# Fitting a nanobody to an acidic patch with hydrophobic footholds

How does a protein hold on to a surface where carboxylates lie beside hydrophobic side chains? The hydrophobic groups favor burial, while the charges resist losing their water unless a partner compensates them. That was the problem posed by a site of helices and loops on L-threonylcarbamoyladenylate synthase from a Gemmatimonadota bacterium.

Here is the target: MRISRSRRCYSTCTGPFEGSKVCKPAVADISVLDLRAGVKHGGELDQVVRHVRIGGLVAHPTETVYGIGGLATAAGIAALRRLKKRPEERPFLVLLPSVDAVPDLVWTEDACELASVFWPGALTLVLADPSGSFPPGVRSATGGVAVRVTSHPVTRMLVERLGVPLTSTSANTPDAPSATTGEEALSVVTSAGFGEEVWVLDAGRLSPSAPSTVVDCTGAFPVVLRAGATPVHRLRCVLPGIHGDR

And here is the starting nanobody: EVQLVESGGGLVQPGGSLRLSCAASGFTFSSYFMSWVRQAPGKGLEWIGRIGRYGGAWYNPSLKSLVTISRDNSKNTLYLQMNSLRAEDTATYYCARPSPGGPFRPSQPLKGLDYWGQGTTVTVSS

Predicted starting complex, target first:
């Protein structure tokens, strides 16, 4: 198992000026953990868990693309927004260690059936959060929270050891394709240009995949919001009355 | 009429295993979620878990490593497998049927259980 550190370099400089000024690059430490052979020692993940618990960000694999995330707190969400430089107020999904980690979300019978069949896997469920257990940025304006248990062994182990939900968004710059290798994920984090410590979990190249399928389970019946890696026809085998994206 | 009849209780030594059964009749068993609940002597009800129509099960986190819920829809029977039993697992064990379509919140797992069996008693003692 190896850990490497990469100096994150970015700069803003001004044009002509009276007198001489030298622009200084903003520099942050980016740690890369090589997990292409899988997780061999728990100690390396313990360091990553501690980093996330103190408010740090992690770039991590999933079964679809690399994501970036941190704690589902106001501060963690703000740090993630700064990294992504996204003005949109689209909520981040959260990766769960298990369904037990969200005791106050409302599980319809249909949401329970879908989770039981397809998780761990590339299915995202939107569940109602009437008690407000998640902050804005995860909890949408309509009160929904997008949740998923990933099947990627590295990230599943990370989230299980963390023991609380991990925010997640695709690892990309605006309008660019999402990262599918650890090198691409490192490039996204490096190009973001801010002073946060970030760990990159390099699990190599991900297999080609569509993004996760998204099902809204906040209403009277489930609605497919996005057809993705989990095929809608498989969802219909479990829930014949599921609506949308046919 | 809806009936739920638990069986398989009895005396078991600490560290032992036991499988309980719940025979269901009077309704379309395969269309319902089912739950297991227990009550230790002098204590309140404790939810053990629930199982969906297709066999996916959800558990009380404090019991998750000790129990497995399963069902056989062809036999209208719900099962509870318990392993590594301890004295504190001494209780009356009930199967229960939730109201159809009711929302589930893991923080309120006993809400909406509309039919119960009479229970079967498990005693864990040396």
């Amino acid at each position: 198992m190896r850990i490497s550190r990469s100096r994150r370099c970015y700069s803003t400089c001004t044009g002509p000026f009276e007198g001489s000024k030298v622009c200084k690059p903003a520099v942050a430490d980016i740690s890369v953990l090589d997990l292409r052979a899988g997780v061999k020692h728990g100690g390396e993940l313990d360091q990553v868990v501690r980093h996330v618990r103190i408010g740090g960000l992690v770039a991590h694999p999933t079964e679809t693309v690399y994501g970036i995330g941190g704690l589902a707190t106001a501060a963690g969400i703000a740090a993630l927004r700064r990294l992504k430089k996204r003005p949109e107020e689209r909520p981040f999904l959260v990766l769960l260690p298990s369904v037990d980690a969200v005791p106050d979300l409302v599980w319809t019978e249909d949401a329970c059936e879908l989770a039981s069949v397809f998780w761990p896997g590339a299915l995202t469920l939107v569940l109602a959060d009437p008690s407000g257990s998640f902050p804005p940025g995860v909890r949408s304006a309509t009160g929904g929270v997008a949740v998923r248990v990933t099947s990627h062994p590295v990230t599943r182990m990370l989230v299980e050891r963390l023991g609380v939900p991990l925010t997640s968004t695709s690892a990309n710059t605006p309008d660019a394709p999402s990262a599918t290798t650890g090198e691409e994920a490192l490039s996204v984090v490096t190009s973001a240009g801010f002073g946060e410590e970030v760990w990159v979990l390099d699990a190599g190249r991900l297999s080609p995949s569509a993004p996760s399928t998204v099902v809204d389970c906040t209403g009277a019946f489930p609605v497919v919001l996005r057809a993705g890696a989990t095929p809608v026809h498989r969802l219909r085998c479990v829930l014949p009355g599921i609506h949308g994206d046919r | 009429e809806v009936q739920l009849v638990e069986s398989g209780g009895g005396l078991v030594q600490p560290g032992g295993s036991l499988r309980l059964s719940c025979a269901a009749s009077g309704f379309t068993f395969s269309s319902y979620f089912m739950s297991w609940v227990r009550q230790a002597p002098g204590k309140g009800l404790e939810w053990i878990g629930r199982i969906g129509r297709y066999g996916g099960a959800w558990y009380n986190p404090s019991l998750k490593s000790l129990v497995t819920i399963s069902r056989d829809n062809s036999k209208n029977t719900l099962y509870l497998q318990m392993n590594s039993l301890r004295a504190e697992d001494t209780a009356t064990y009930y199967c229960a049927r939730p109201s159809p379509g009711g929302p589930f919140r893991p923080s309120q797992p006993l809400k909406g259980l509309d039919y119960w069996g009479q229970g079967t008693t498990v005693t864990v003692s040396s």

Every structure and outcome was predicted by computation, and none was measured. Residues are numbered sequentially along each chain, without an antibody numbering scheme. Each variant was made from, and compared with, the best design up to that point, which I'll call the working design.

## P103E

We begin in CDR3, where the binder's Pro103 only grazed target Val106 and Trp107. P103E yielded a binder predicted to grip far more firmly, and it became the working design.

The glutamate settled against target Val106 without forming a salt bridge to the target. Better packing, or a backbone freed from proline's ring, may have helped, though the contacts hardly explained so large a gain.

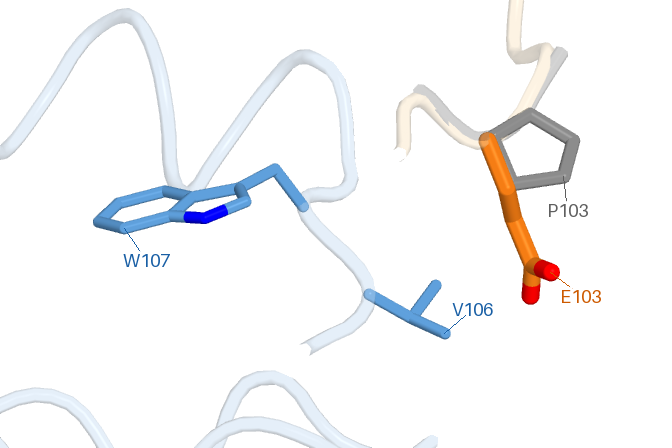
P103E beside target Val106 and Trp107, with the old side chain gray, the new one orange and target residues blue. In every panel, a dashed line is a polar contact in that particular model; the discussion ignores those that don't recur across predictions.

## G101Y

Nearby, binder Gly101 made a backbone hydrogen bond to target Glu109. With tyrosine there, the complex was predicted to hold together far less tightly, so glycine stayed.

The hydrogen bond disappeared, and the tyrosine found no lasting contact. A side chain probably disturbed the loop shape that presented this backbone to the target.

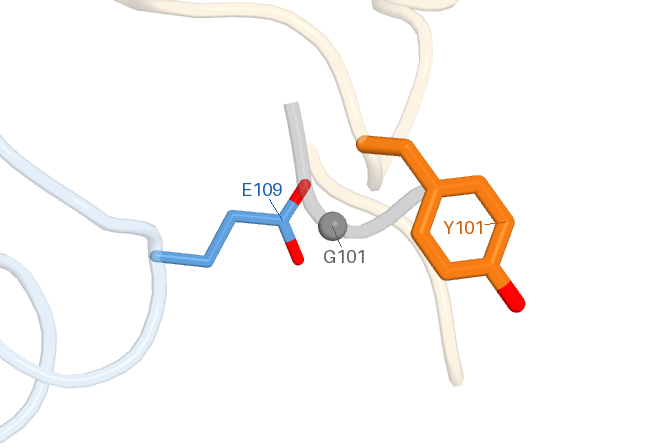
G101Y with target Glu109.

## W58V

In CDR2, binder Trp58 lay against target Val99, Trp107 and Cys112 and hydrogen-bonded to Ser116. Given valine instead, the nanobody was expected to bind far less readily, and the mutation was discarded.

No reliable binding arrangement emerged. Valine presumably could not span the surface covered by the indole ring, and its side chain cannot hydrogen-bond.

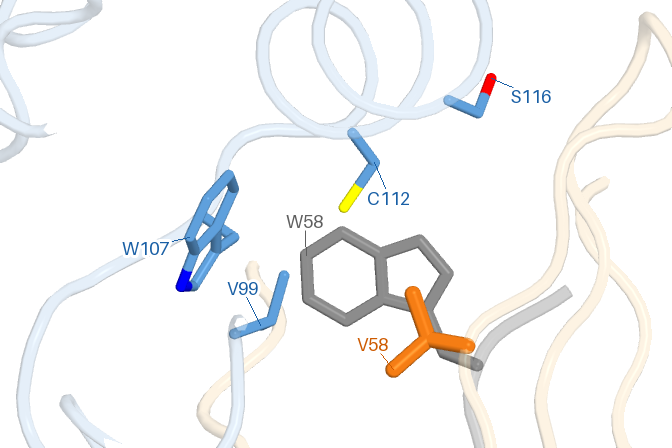
W58V with target Val99, Trp107, Cys112 and Ser116.

## G101A

This mutation added just a methyl group to binder Gly101, the backbone partner of target Glu109. The G101A form was computed to grip far less tightly and was set aside.

It could not be placed on the target with confidence. Since alanine and tyrosine both did poorly, the position likely needed glycine's tiny size or its unusual backbone angles.

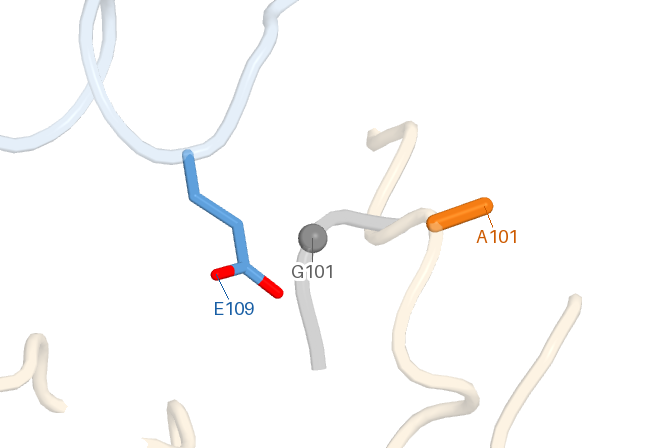
G101A with target Glu109.

## W58Q

Glutamine next replaced binder Trp58, which had covered target Val99, Trp107 and Cys112 and bonded to Ser116. This variant was dropped, with much worse predicted binding.

Glutamine merely brushed target Val99 and Cys112. Neither a small hydrophobic residue nor a polar hydrogen-bond donor had sufficed, suggesting that the broad aromatic face mattered.

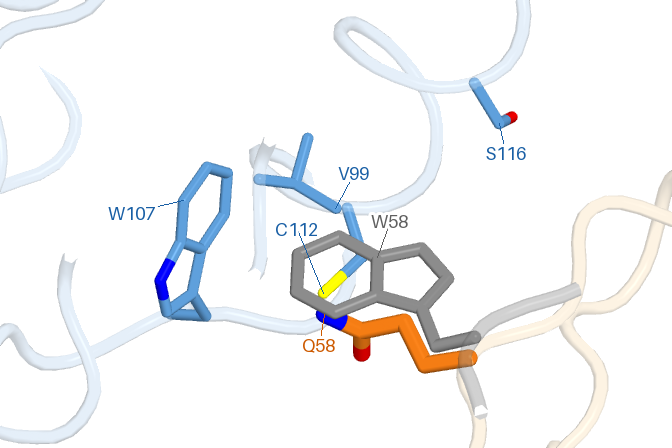
W58Q with target Val99, Trp107, Cys112 and Ser116.

## G52K

Binder Gly52, in CDR2, made only glancing contact with target Glu113. G52K gave a binder with a far weaker modelled grip, leaving the working design unchanged.

The variant had no dependable bound position. Although lysine could in principle pair with the glutamate, there may have been no room for its long side chain.

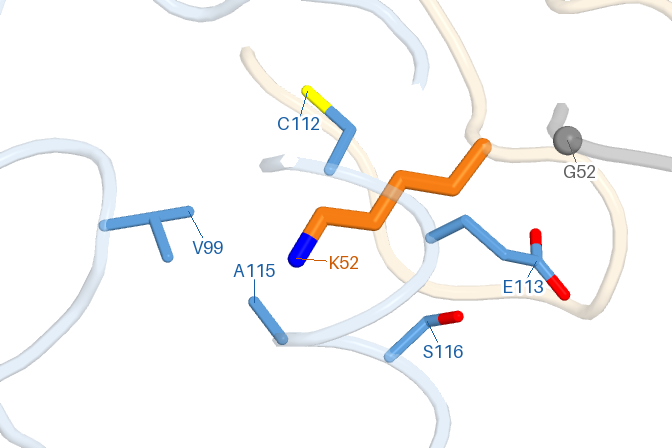
G52K with target Val99, Cys112, Glu113, Ala115 and Ser116.

## R53I

Next door, binder Arg53 formed salt bridges with target Glu109 and Glu113, and also met Glu113 through packing and a backbone hydrogen bond. The R53I complex was predicted to be much looser, so arginine remained.

Isoleucine preserved only the backbone bond. The likely cost was leaving an acidic helix without its positive partner.

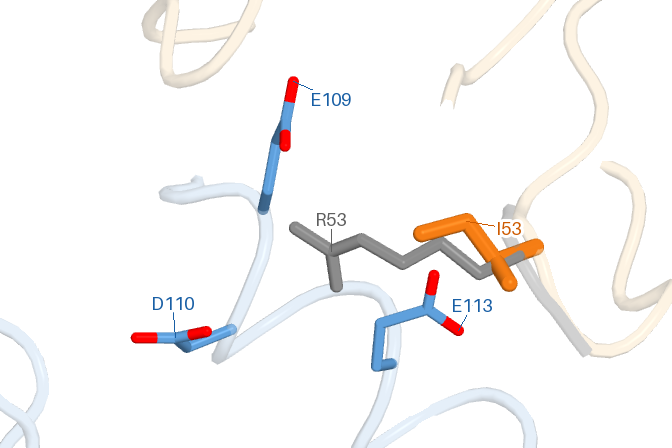
R53I with target Glu109, Asp110 and Glu113.

## F104E

Back in CDR3, binder Phe104 rested on target Trp107, and their backbones were hydrogen-bonded. Carrying F104E, the nanobody was computed to bind far less readily, and the mutation went no further.

Its placement was uncertain. Exchanging an aromatic ring for a carboxylate plausibly removed useful packing while bringing negative charge toward an acidic surface.

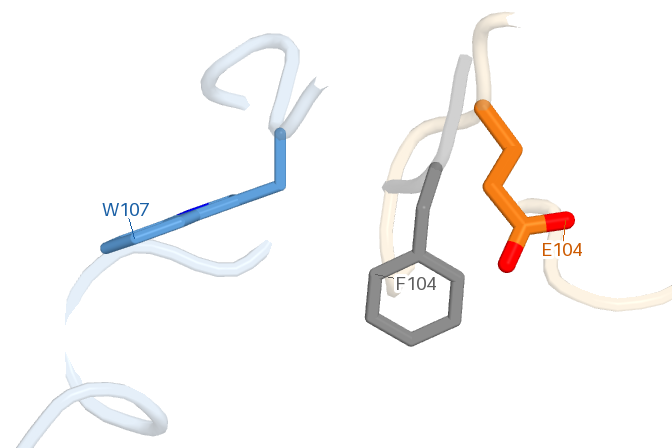
F104E with target Trp107.

## G56F

Binder Gly56, in CDR2, scarcely reached target Ser116. The phenylalanine form was expected to grip much less tightly and was not retained.

The ring did pack against target Cys112 and Ser116. Elsewhere, however, binder Tyr54 lost its hydrogen bond to target Val238, binder Pro61 its packing against target Asp100, and binder Gly101 its bond to target Glu109. Making room for the ring apparently shifted the wider interface, so a local gain in contact can mislead.

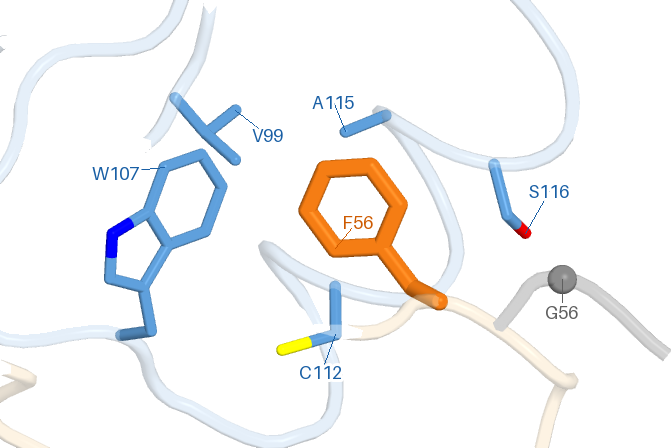
G56F with target Val99, Trp107, Cys112, Ala115 and Ser116.

## P106L

Binder Pro106, in CDR3, nestled against the target's Pro103 and Trp107. The leucine variant was rejected because its predicted binding was far worse.

No convincing complex resulted. Proline may have supplied both a compact fit and a backbone restraint that leucine lacked.

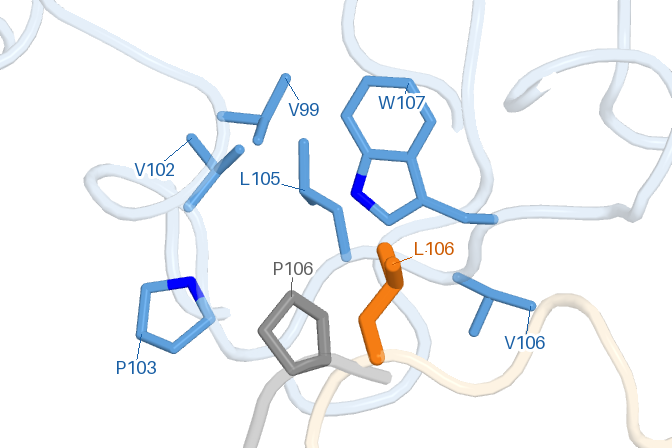
P106L laid onto the earlier design's pose, with target residues including Pro103 and Trp107.

## R105V

Binder Arg105, also in CDR3, leaned on target Val106. R105V yielded a binder predicted to grip more firmly, and the working design became P103E+R105V.

Valine kept that contact and also packed against target Asp104. The arginine had made no salt bridge to the target, so its charge was perhaps dispensable, and a short, beta-branched side chain may have fitted the loop better.

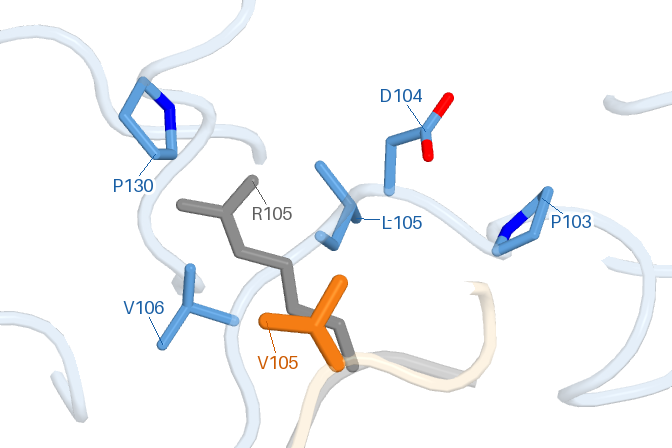
R105V with target Pro103, Asp104, Leu105, Val106 and Pro130.

## Y54R

In CDR2, binder Tyr54 packed against target Glu113 and Val238 and hydrogen-bonded to the latter's backbone. The Y54R complex was predicted to be about as tight as the working design's, and tyrosine stayed.

Arginine retained those contacts and added a hydrogen bond to the backbone of target Cys237. Either residue seemed able to provide reach, packing and a donor, and the extra bond brought no evident benefit.

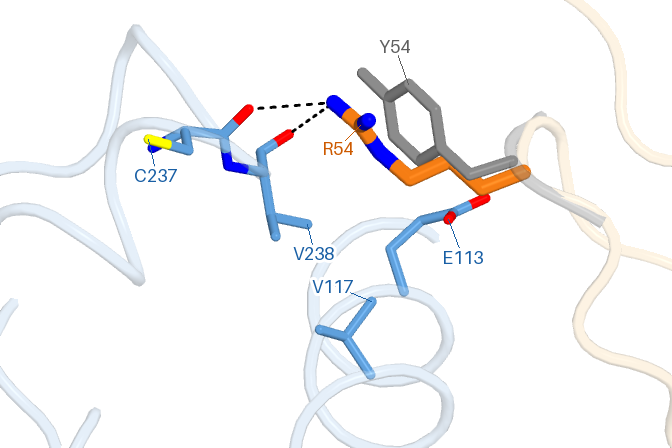
Y54R with target Glu113, Val117, Cys237 and Val238.

## P106F

Here phenylalanine replaced binder Pro106, which had sat against target Pro103 and Trp107. The nanobody was now modelled as binding far less readily, so proline was kept.

The bound arrangement was unresolved. Together with the leucine result, this suggested that more hydrophobic surface could not substitute for proline's shape and rigidity.

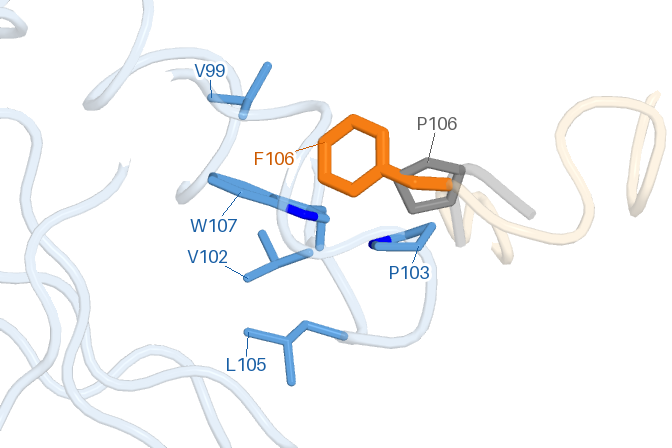
P106F laid onto the earlier design's pose, with target residues including Pro103 and Trp107.

## V105L

Binder Val105 lay against target Asp104 and Val106. The V105L form had a far weaker predicted grip, and valine remained.

There was no trustworthy placement from which to read contacts. Leucine, like arginine, is longer than valine and unbranched at the beta carbon, so valine's advantage probably came from shape more than from hydrophobicity alone.

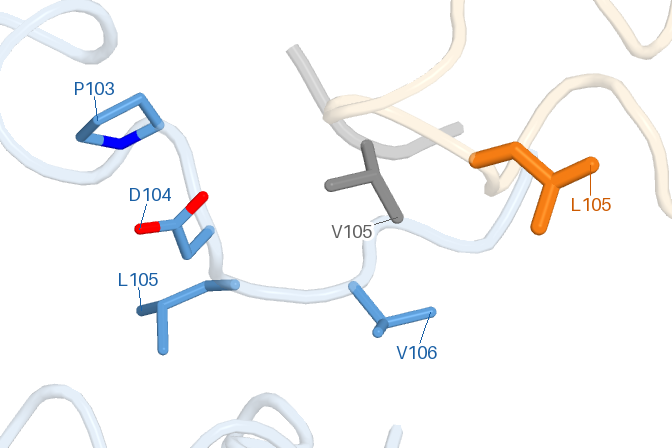
V105L laid onto the earlier design's pose, with target Pro103, Asp104, Leu105 and Val106.

## S107T

Binder Ser107, in CDR3, touched target Pro103, hydrogen-bonded to its backbone through both main chain and side chain, and also bonded to target Asp104. The threonine variant was dropped, as its computed binding was much worse.

Only the packing against target Pro103 survived. Threonine still had a hydroxyl, but its added methyl group likely pushed the hydrogen-bonding groups out of alignment.

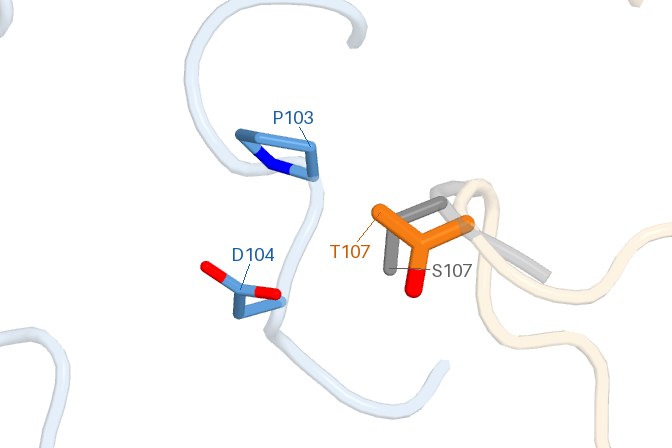
S107T with target Pro103 and Asp104.

## P103E+R105V

The best design overall carried P103E+R105V. It was predicted to bind far better than the starting nanobody, and its interface was modelled with confidence.

Here is its sequence: EVQLVESGGGLVQPGGSLRLSCAASGFTFSSYFMSWVRQAPGKGLEWIGRIGRYGGAWYNPSLKSLVTISRDNSKNTLYLQMNSLRAEDTATYYCARPSPGGEFVPSQPLKGLDYWGQGTTVTVSS

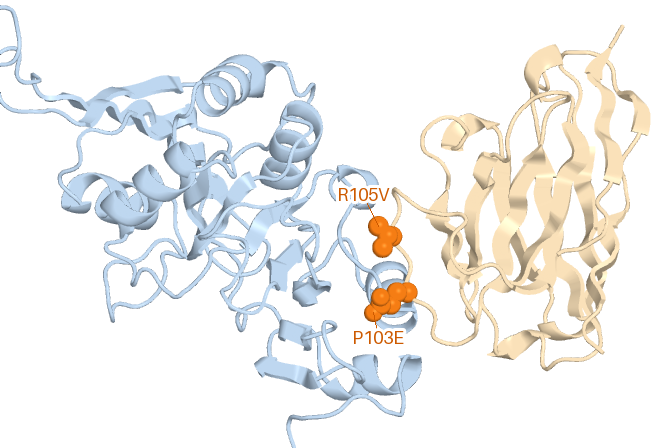
The whole final complex, with the target pale blue, the binder pale orange and the side chains changed by P103E+R105V as orange spheres.

So what did this target want from a binder? For its acidic residues, the predictions favored positive partners, notably binder Arg53 facing target Glu109, Asp110 and Glu113. Binder Lys64 and Pro61 met target Asp100, and binder Phe33 lay along the acidic helix, though these positions were never varied. Around target Trp107, the predictions favored aromatic side chains at binder positions 58 and 104 and proline at 106. Binder position 54 accepted either tyrosine or arginine as a long hydrogen-bond donor.

Elsewhere in CDR3, they favored glutamate over proline at 103, compact valine at 105 and serine at 107 for its hydrogen bonds. They disfavored stripping away the aromatic rings at binder positions 58 and 104 or the charge at 53, adding side chains to binder Gly52, Gly56 or Gly101, and enlarging binder Val105, Pro106 or Ser107. In that loop, even one extra carbon could be enough to weaken predicted binding greatly.